The target is a transcriptional regulator from unclassified Bacteroidota, possibly a single domain of it.

Target sequence: MEDTQQEVEFSGPYESAFDVLEDPDRTANLKVRSKLMRRLDDYLREEGLTQEEAADRLNVPQSRISFLVNGKISKFTIDYLLNMCTRAGIEVDVTFRGSRAADPPQ

Starting nanobody, numbered sequentially along the chain: QVQLQESGGGLVQAGGSLRLSCAVSGISVSMYFNYWYRQAPGKQRELVAIIEDDGTTYYADSAKGRFTISRDNTKNTVYLQMDNLKPEDTAVYYCNAFDFDTQYWGQGTQVTVSS

Modelled complex:
Amino acid sequence: MEDTQQEVEFSGPYESAFDVLEDPDRTANLKVRSKLMRRLDDYLREEGLTQEEAADRLNVPQSRISFLVNGKISKFTIDYLLNMCTRAGIEVDVTFRGSRAADPPQ
Amino acid sequence: QVQLQESGGGLVQAGGSLRLSCAVSGISVSMYFNYWYRQAPGKQRELVAIIEDDGTTYYADSAKGRFTISRDNTKNTVYLQMDNLKPEDTAVYYCNAFDFDTQYWGQGTQVTVSS
């Protein structure tokens, strides 16, 4: 009996894993949090920081750095993550994509 | 090394129940999102249930009211309780863990519901 599970997709973007949720408000929020968390995780790797050094740099408890690198998304709000980005010197720009947002008010 | 191993599948009559288990090693189930998916022959893999890192649960419409996802952190195991099973629930069931970047998949367990 042959097992072909190796052909099943095992890697994918964070956003595809959230697209199966049936709560569009929650899905949109999770997608933003995951993008911010991934950018901060990339920052930590690029800078070569220990968790202790990252906590000092970003002015957060070390437990928050541990949660960040382990992907504990429930421990973060968008506000909290944006503040961390600011402290890291990461500029966050917001752009909009979607035809519904293009309708002007009357 | 992350490994997920499903068990508890089998043949059951319509209206019956099964409990699937997903034993996880290499990561803590309480740190990540865990998913149950299923795939019937000739169909795309579809979501069944999610349990998030904080314990929040979501269910596909086909599973609501009949299926319950849960986990036991001391055994590092995720469960899917399936009640009132129907022939259309026949599929290979896969568990999945998601760490923001990578999805980790089990090998699957066959569930067959006869009328």
């Amino acid at each position: 009996m042959e097992d072909t599970q190796q052909e099943v997709e095992f890697s994918g973007p964070y956003e595809s894993a959230f697209d199966v949720l049936e709560d569009p408000d929650r899905t949109a929020n999770l997608k933003v949090r995951s993008k911010l968390m991934r950018r901060l995780d990339d920052y930590l790797r690029e800078e070569g920081l220990t968790q202790e050094e990252a906590a000092d740099r970003l002015n957060v408890p070390q437990s928050r750095i541990s949660f960040l690198v382990n992907g504990k998304i429930s421990k973060f709000t968008i506000d909290y993550l944006l503040n961390m980005c600011t402290r890291a010197g990461i500029e966050v720009d917001v752009t909009f994509r979607g035809s519904r947002a293009a309708d002007p008010p009357q | 090394q992350v490994q997920l191993q499903e068990s508890g599948g089998g043949l059951v009559q319509a209206g019956g129940s099964l409990r699937l288990s997903c034993a996880v090693s290499g990561i803590s189930v309480s740190m990540y999102f865990n998913y149950w998916y299923r795939q019937a022959p000739g169909k795309q893999r579809e979501l069944v249930a999610i349990i998030e890192d904080d314990g929040t649960t979501y269910y596909a419409d086909s599973a609501k009211g009949r299926f319950t996802i849960s986990r036991d952190n001391t055994k590092n195991t995720v469960y899917l309780q399936m009640d009132n099973l129907k022939p259309e629930d026949t599929a290979v069931y896969y568990c999945n863990a998601f760490d923001f970047d990578t999805q980790y998949w089990g090998q699957g367990t066959q569930v067959t519901v006869s009328s």

All structures and binding effects described here, however plausible, are computed predictions rather than measurements.

The first mutant changes binder Met31 to Glu in CDR1. Its predicted binding strength seems lower than that of the starting design, which remains the parent. A hydrophobic side chain becomes acidic, but neither design docks reliably, so contacts cannot explain the decline.

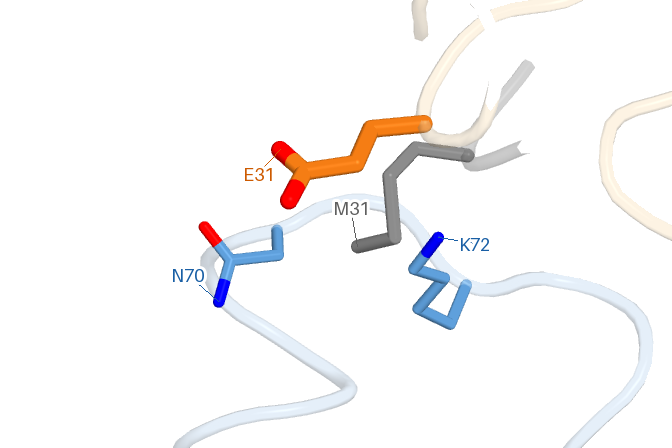
Met31 to Glu near target Asn70 and Lys72, with the old side chain gray, the new one orange and target residues blue. These views use one predicted model apiece and draw its polar contacts as dashes; some don't hold up in repeat predictions, and the text doesn't count them.

With Asp99 to Asn and Phe100 to Ser in CDR3, the binder is predicted to grip the target more tightly. A defined pose emerges. Asn99 hydrogen-bonds to the backbone of target Asn70 and rests on Gly71, while Ser100 fits against target Ser34, Met37 and Ile73, with a backbone hydrogen bond to Ser34. Shedding charge and bulk may let the loop settle, although the two contributions are inseparable. This mutant becomes the parent.

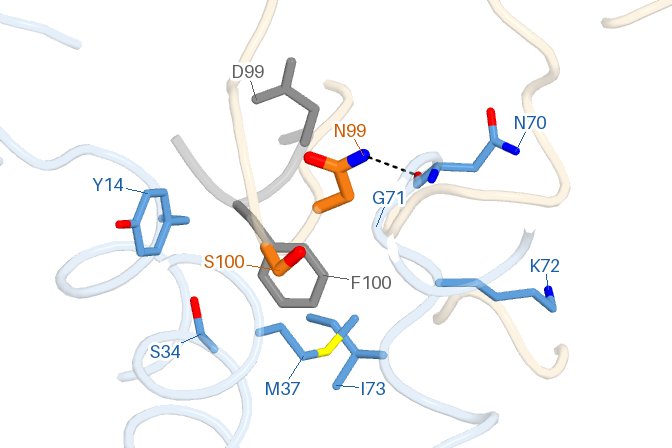
Asp99 to Asn and Phe100 to Ser, with target Ser34, Met37, Asn70, Gly71 and Ile73.

According to the structural model, Asp101 to Ala in CDR3 increases binding. Asp101 lies close to the like-charged target Asp41, whereas alanine merely brushes target Tyr14 and Gly71, so relief of repulsion is the likely benefit. Binder Phe33 gains contact with target Ile73, and binder Ser100 loses its bond to target Ser34. The mutation is carried forward.

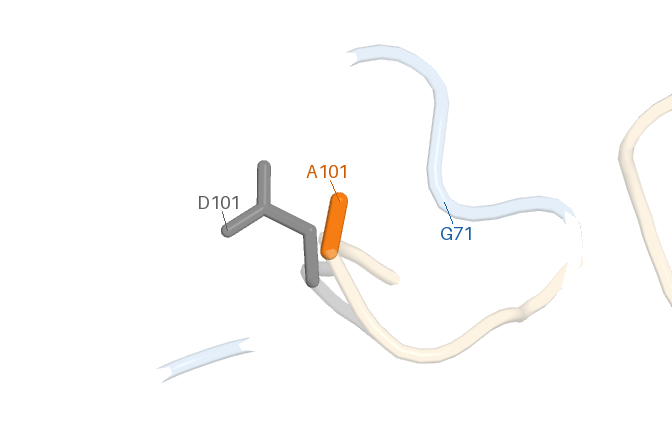
Asp101 to Ala beside target Gly71.

Modelling Phe98 to Gly in CDR3 suggests much poorer binding. The parent's ring lies against target Tyr14, Ala17 and Phe18, and the mutant has no dependable pose. Glycine probably both vacates this hydrophobic patch and loosens the loop.

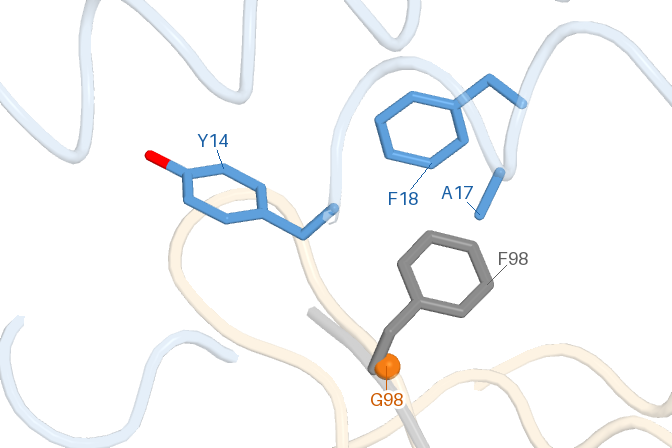
Phe98 to Gly laid onto the parent's pose, with target Tyr14, Ala17 and Phe18.

For Tyr35 to Ile in CDR1 with Ser100 to Gly, predicted affinity sinks far below the parent's. In the parent, Tyr35 touches target Ala17 and hydrogen-bonds to its backbone, and Ser100 sits against target Ser34, Met37 and Ile73. The mutant fails to dock convincingly, perhaps from lost packing or added CDR3 flexibility, but neither mutation can be singled out.

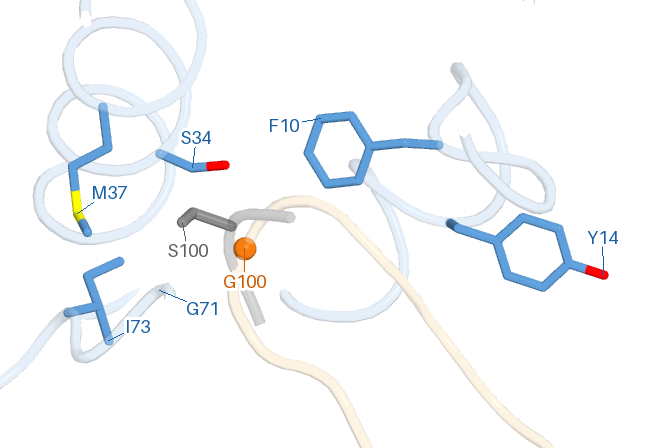
Ser100 to Gly, with target Ser34, Met37 and Ile73.

Tyr35 to Phe alone leaves computed binding essentially where it is. Without its hydroxyl, the ring gives up target Ala17 and meets Val20, while binder Tyr58 loses contact with target Leu21. The hydrogen bond from position 35 thus appears dispensable. The parent is retained.

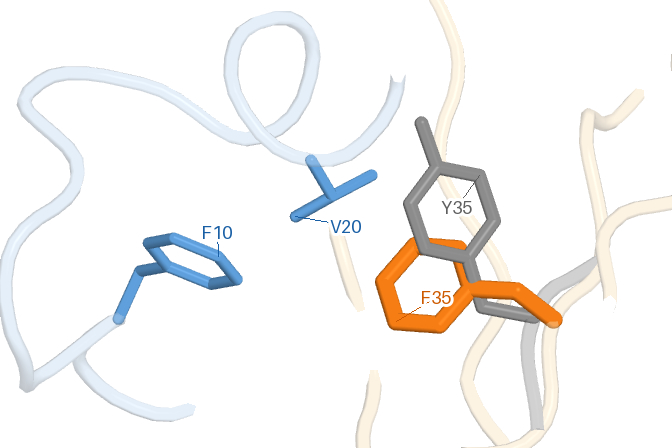
Tyr35 to Phe, with the parent laid onto the new pose, near target Phe10 and Val20.

For Ala101 to Ile, predicted binding strength seems level with the parent's. Isoleucine reaches target Val69 and Gly71 and forms a backbone hydrogen bond to Tyr14. Binder Ser100 gains a backbone bond to target Arg38, but binder Tyr35 no longer packs against target Ala17. The added contacts bring no clear net gain, and Ala101 stays.

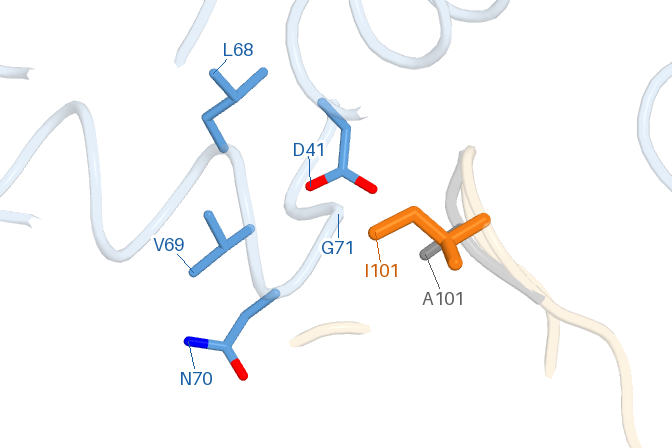
Ala101 to Ile, with target Asp41, Val69 and Gly71.

Carrying Met31 to Lys and, in CDR2, Tyr58 to Ile, the binder is expected to grip far less tightly. In the parent, Met31 lies on target Phe67 and Lys72, while Tyr58 touches target Leu21 and hydrogen-bonds to Glu22. No reliable pose remains. A positive charge beside target Lys72 is a plausible liability, though it is not tested alone.

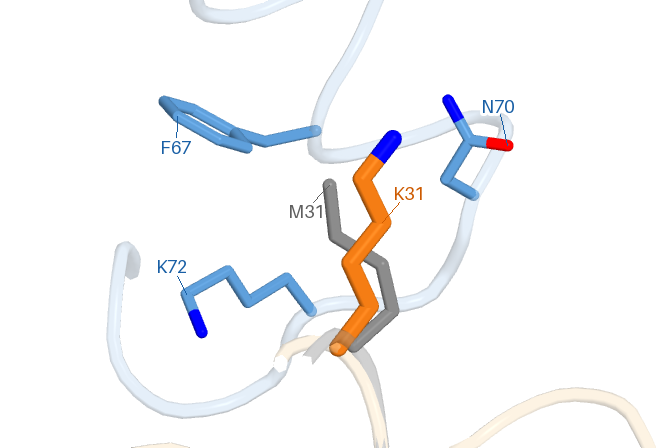
Met31 to Lys laid onto the parent's pose, with target Phe67, Asn70 and Lys72.

In the model, Phe33 to Met in CDR1 with Asp53 to Ser in CDR2 sharply decreases binding. Phe33 normally meets the hydrophobic target residues Phe18, Leu30 and Ile73. Asp53 hydrogen-bonds along target Lys72, Ile73 and Ser74, largely to backbone. Losing either the rigid ring or the carboxylate could explain why the mutant's placement becomes uncertain.

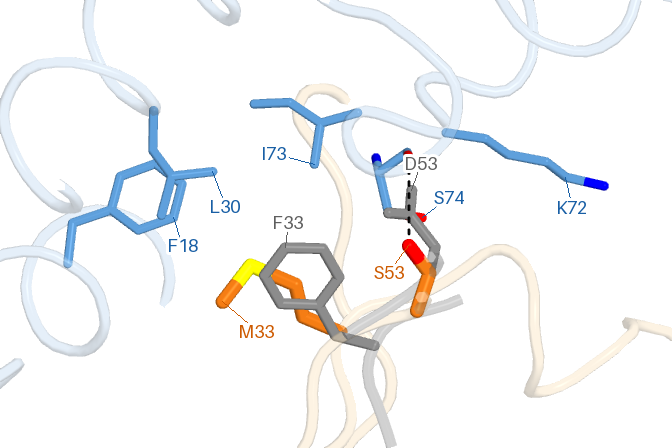
Phe33 to Met and Asp53 to Ser, with target Phe18, Leu30, Lys72, Ile73 and Ser74.

Calculations on Tyr35 to Met with Asp53 to Lys suggest much poorer binding. The parent's contacts with target Ala17 and the Lys72 to Ser74 segment give way to an unsettled pose. Lysine cannot accept hydrogen bonds as aspartate does and would bring positive charge near target Lys72, making it a likely, though unproven, cause.

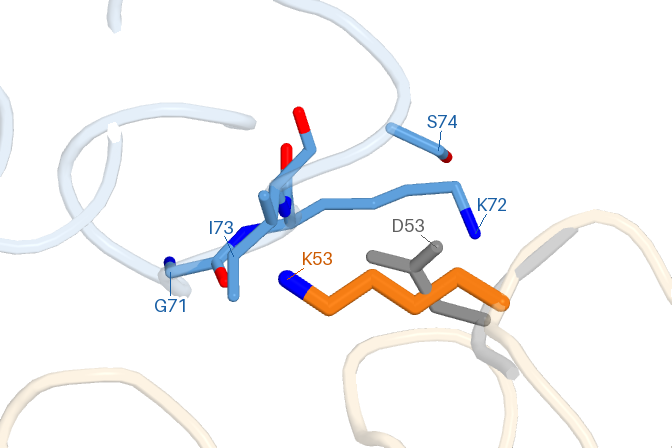
Asp53 to Lys laid onto the parent's pose, with target Gly71, Lys72, Ile73 and Ser74.

With Phe98 to Val and Ser100 to Leu, modelled affinity falls below the parent's. Valine keeps target Tyr14 and Ala17 but misses Phe18. Leucine retains target Ser34 and Met37, exchanging Ile73 for Tyr14 and Gly71. Binder Asn99 loses its bond to target Asn70 and its packing on Gly71, and binder Met31 leaves target Phe67, so the bulkier leucine may be displacing neighbouring residues.

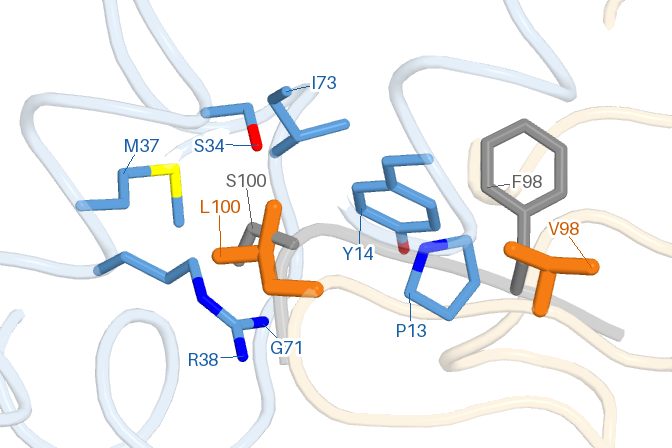
Phe98 to Val and Ser100 to Leu, with target Tyr14, Ser34, Met37, Gly71 and Ile73.

Together, Met31 to Lys and Asn99 to Thr push predicted binding steeply downward. The parent's Met31 covers target Phe67 and Lys72, and its Asn99 bonds to the backbone of target Asn70 and Gly71. The mutant finds no consistent placement. Lysine may again be repelled, and the shorter threonine may not reach that backbone.

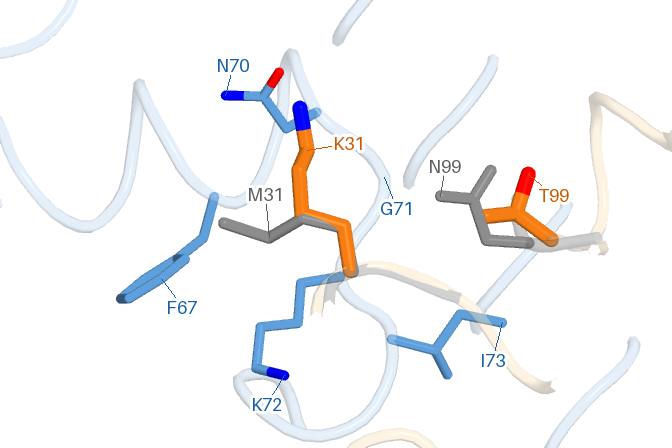
Met31 to Lys and Asn99 to Thr laid onto the parent's pose, with target Phe67, Asn70, Gly71 and Lys72.

For Asp54 to Ala in CDR2 with Ser100 to Asp, computed binding strength seems far lower than the parent's. Asp54 ordinarily touches target Ser74, and the mutant's docking is unreliable. Burying a carboxylate against target Met37 and Ile73, where Ser100 sits, would probably be costly, though the mutation at 54 may contribute.

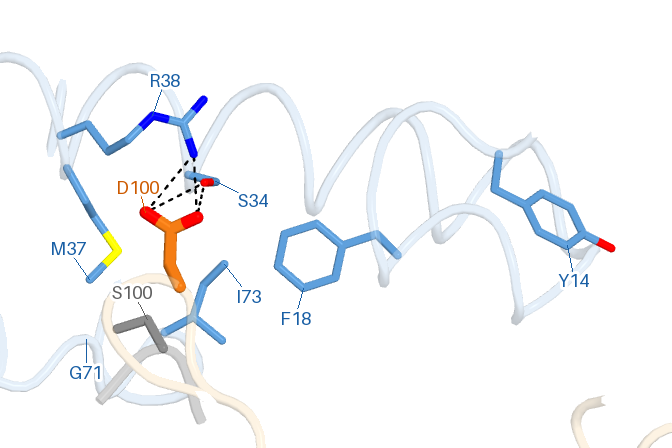
Ser100 to Asp, with target Ser34, Met37, Arg38 and Ile73.

The form with Phe33 to Asp and Phe98 to Leu is predicted to hold the target far less tightly. Both original rings contact target Phe18, and without them the pose is undefined. Leucine is at least hydrophobic, so placing a charge among target Phe18, Leu30 and Ile73 is the more suspect change.

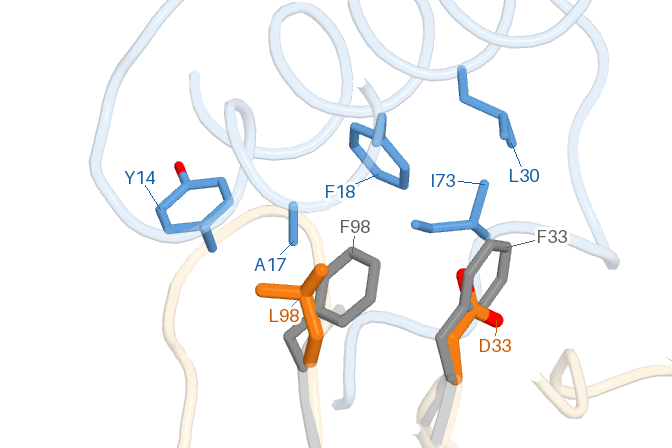
Phe33 to Asp and Phe98 to Leu laid onto the parent's pose, with target Ala17, Phe18, Leu30 and Ile73.

According to the model, Tyr58 to Phe with Phe98 to Ile leaves binding about unchanged. The binder shifts, and position 58 trades target Leu21 and the Glu22 hydrogen bond for packing against Arg26. Ile98 only grazes target Ala17. Neither the hydroxyl at 58 nor the ring at 98 seems indispensable in this pose, but the parent is kept.

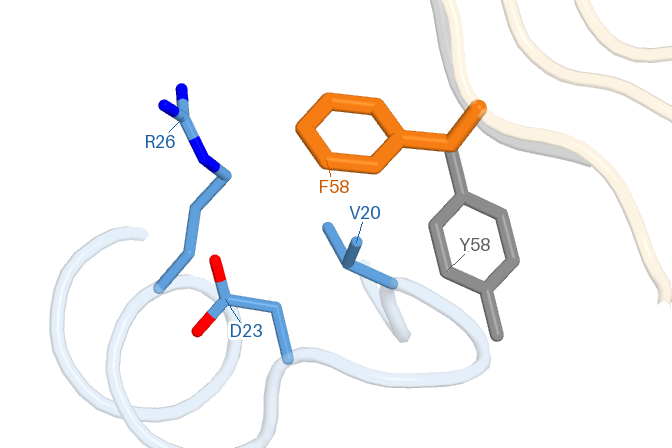
Tyr58 to Phe, with the parent laid onto the new pose, near target Val20, Asp23 and Arg26.

Modelling Tyr35 to Val with Tyr58 to Ile suggests much better binding. The tyrosines' hydrogen bonds to target Ala17 and Glu22 disappear: Val35 has no lasting contact, and Ile58 only skims target Leu21 and Arg26. The binder repositions, however, bringing its framework Tyr37 and CDR2 Ile50 onto target Val20 and moving its Phe33 from target Leu30 to Leu21. The smaller side chains may make room for this hydrophobic packing, which also casts suspicion on Lys31 in the earlier Ile58 mutant. Both mutations enter the parent.

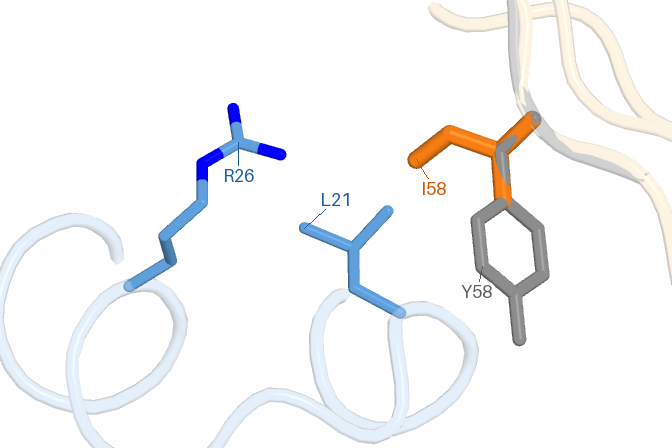
Tyr58 to Ile, with the parent laid onto the new pose, near target Leu21 and Arg26.

With Glu52 to Lys in CDR2 and Ser100 to Ala, predicted affinity drops far below the new parent's. Glu52 forms a salt bridge with target Arg26, whereas lysine confronts it with a like charge. Ala100 keeps contact with target Ser34, Met37 and Gly71 but loses the bond to Ser34. The pose moves, taking binder Ile50 and Phe98 off target Val20 and returning binder Phe33 from target Leu21 to Leu30. Charge reversal is the likelier cause, though it is not isolated.

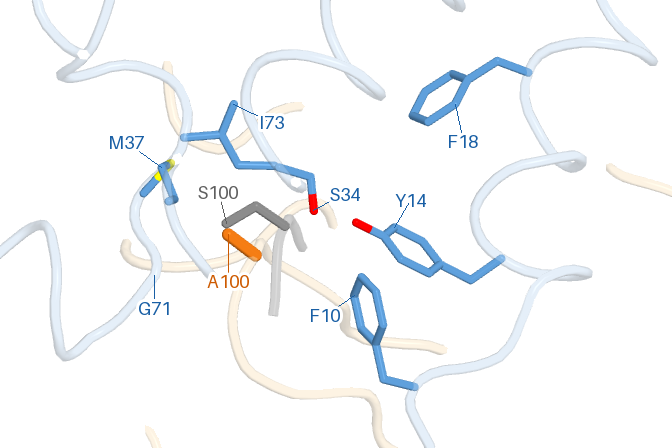
Ser100 to Ala, with target Ser34, Met37, Gly71 and Ile73.

Ala101 to Met with Tyr104 to Phe, both in CDR3, pushes computed binding upward. Ala101 has no persistent contact in this parent, but methionine extends along target Met37, Arg38 and Asp41. The pose adjusts, and binder Ser100 gains a backbone hydrogen bond to target Arg38. Position 104 makes no stable contact before or after, so methionine probably supplies the gain, although an indirect effect of Phe104 is possible. Both mutations are kept.

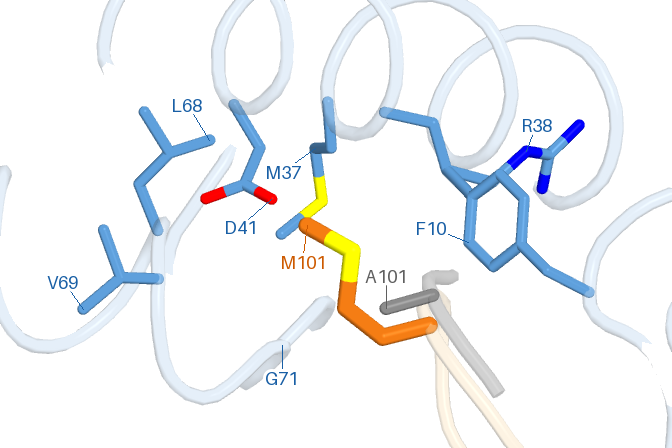
Ala101 to Met, with target Met37, Arg38 and Asp41.

This mutant is the best overall, with a confidently modelled interface and far stronger predicted binding than the start. It carries Tyr35 to Val, Tyr58 to Ile, Asp99 to Asn, Phe100 to Ser, Asp101 to Met and Tyr104 to Phe.

Final sequence: QVQLQESGGGLVQAGGSLRLSCAVSGISVSMYFNVWYRQAPGKQRELVAIIEDDGTTIYADSAKGRFTISRDNTKNTVYLQMDNLKPEDTAVYYCNAFNSMTQFWGQGTQVTVSS

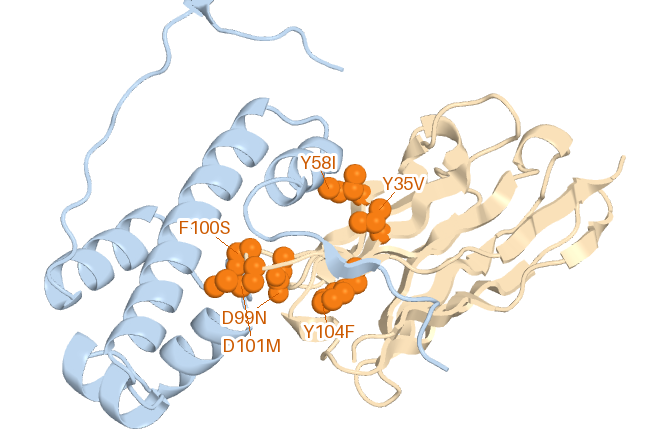
The final complex, with the target pale blue, the binder pale orange and side chains differing from the start as orange spheres.

The predictions favor a hydrophobic binder surface, formed by Phe33, Tyr37, Leu47, Ile50 and Phe98, over target Ala17, Phe18, Val20, Leu21 and Ile73. Smaller aliphatic residues at binder positions 35 and 58, introduced together, appear to help it seat. They also favor binder Asp53 and Asn99 as hydrogen-bond partners for the target backbone from Asn70 to Ser74, binder Glu52 opposite target Arg26, and binder Met31 against target Phe67. In CDR3, a small, neutral serine suits position 100, and a long, uncharged methionine suits position 101 along the target's Met37 helix.

The predictions disfavor glycine at binder position 98, acid at 101 and charge at 31. From paired mutations, and so less certainly, they also argue against lysine at 52 or 53, aspartate at 33, and bulk, charge or glycine at 100.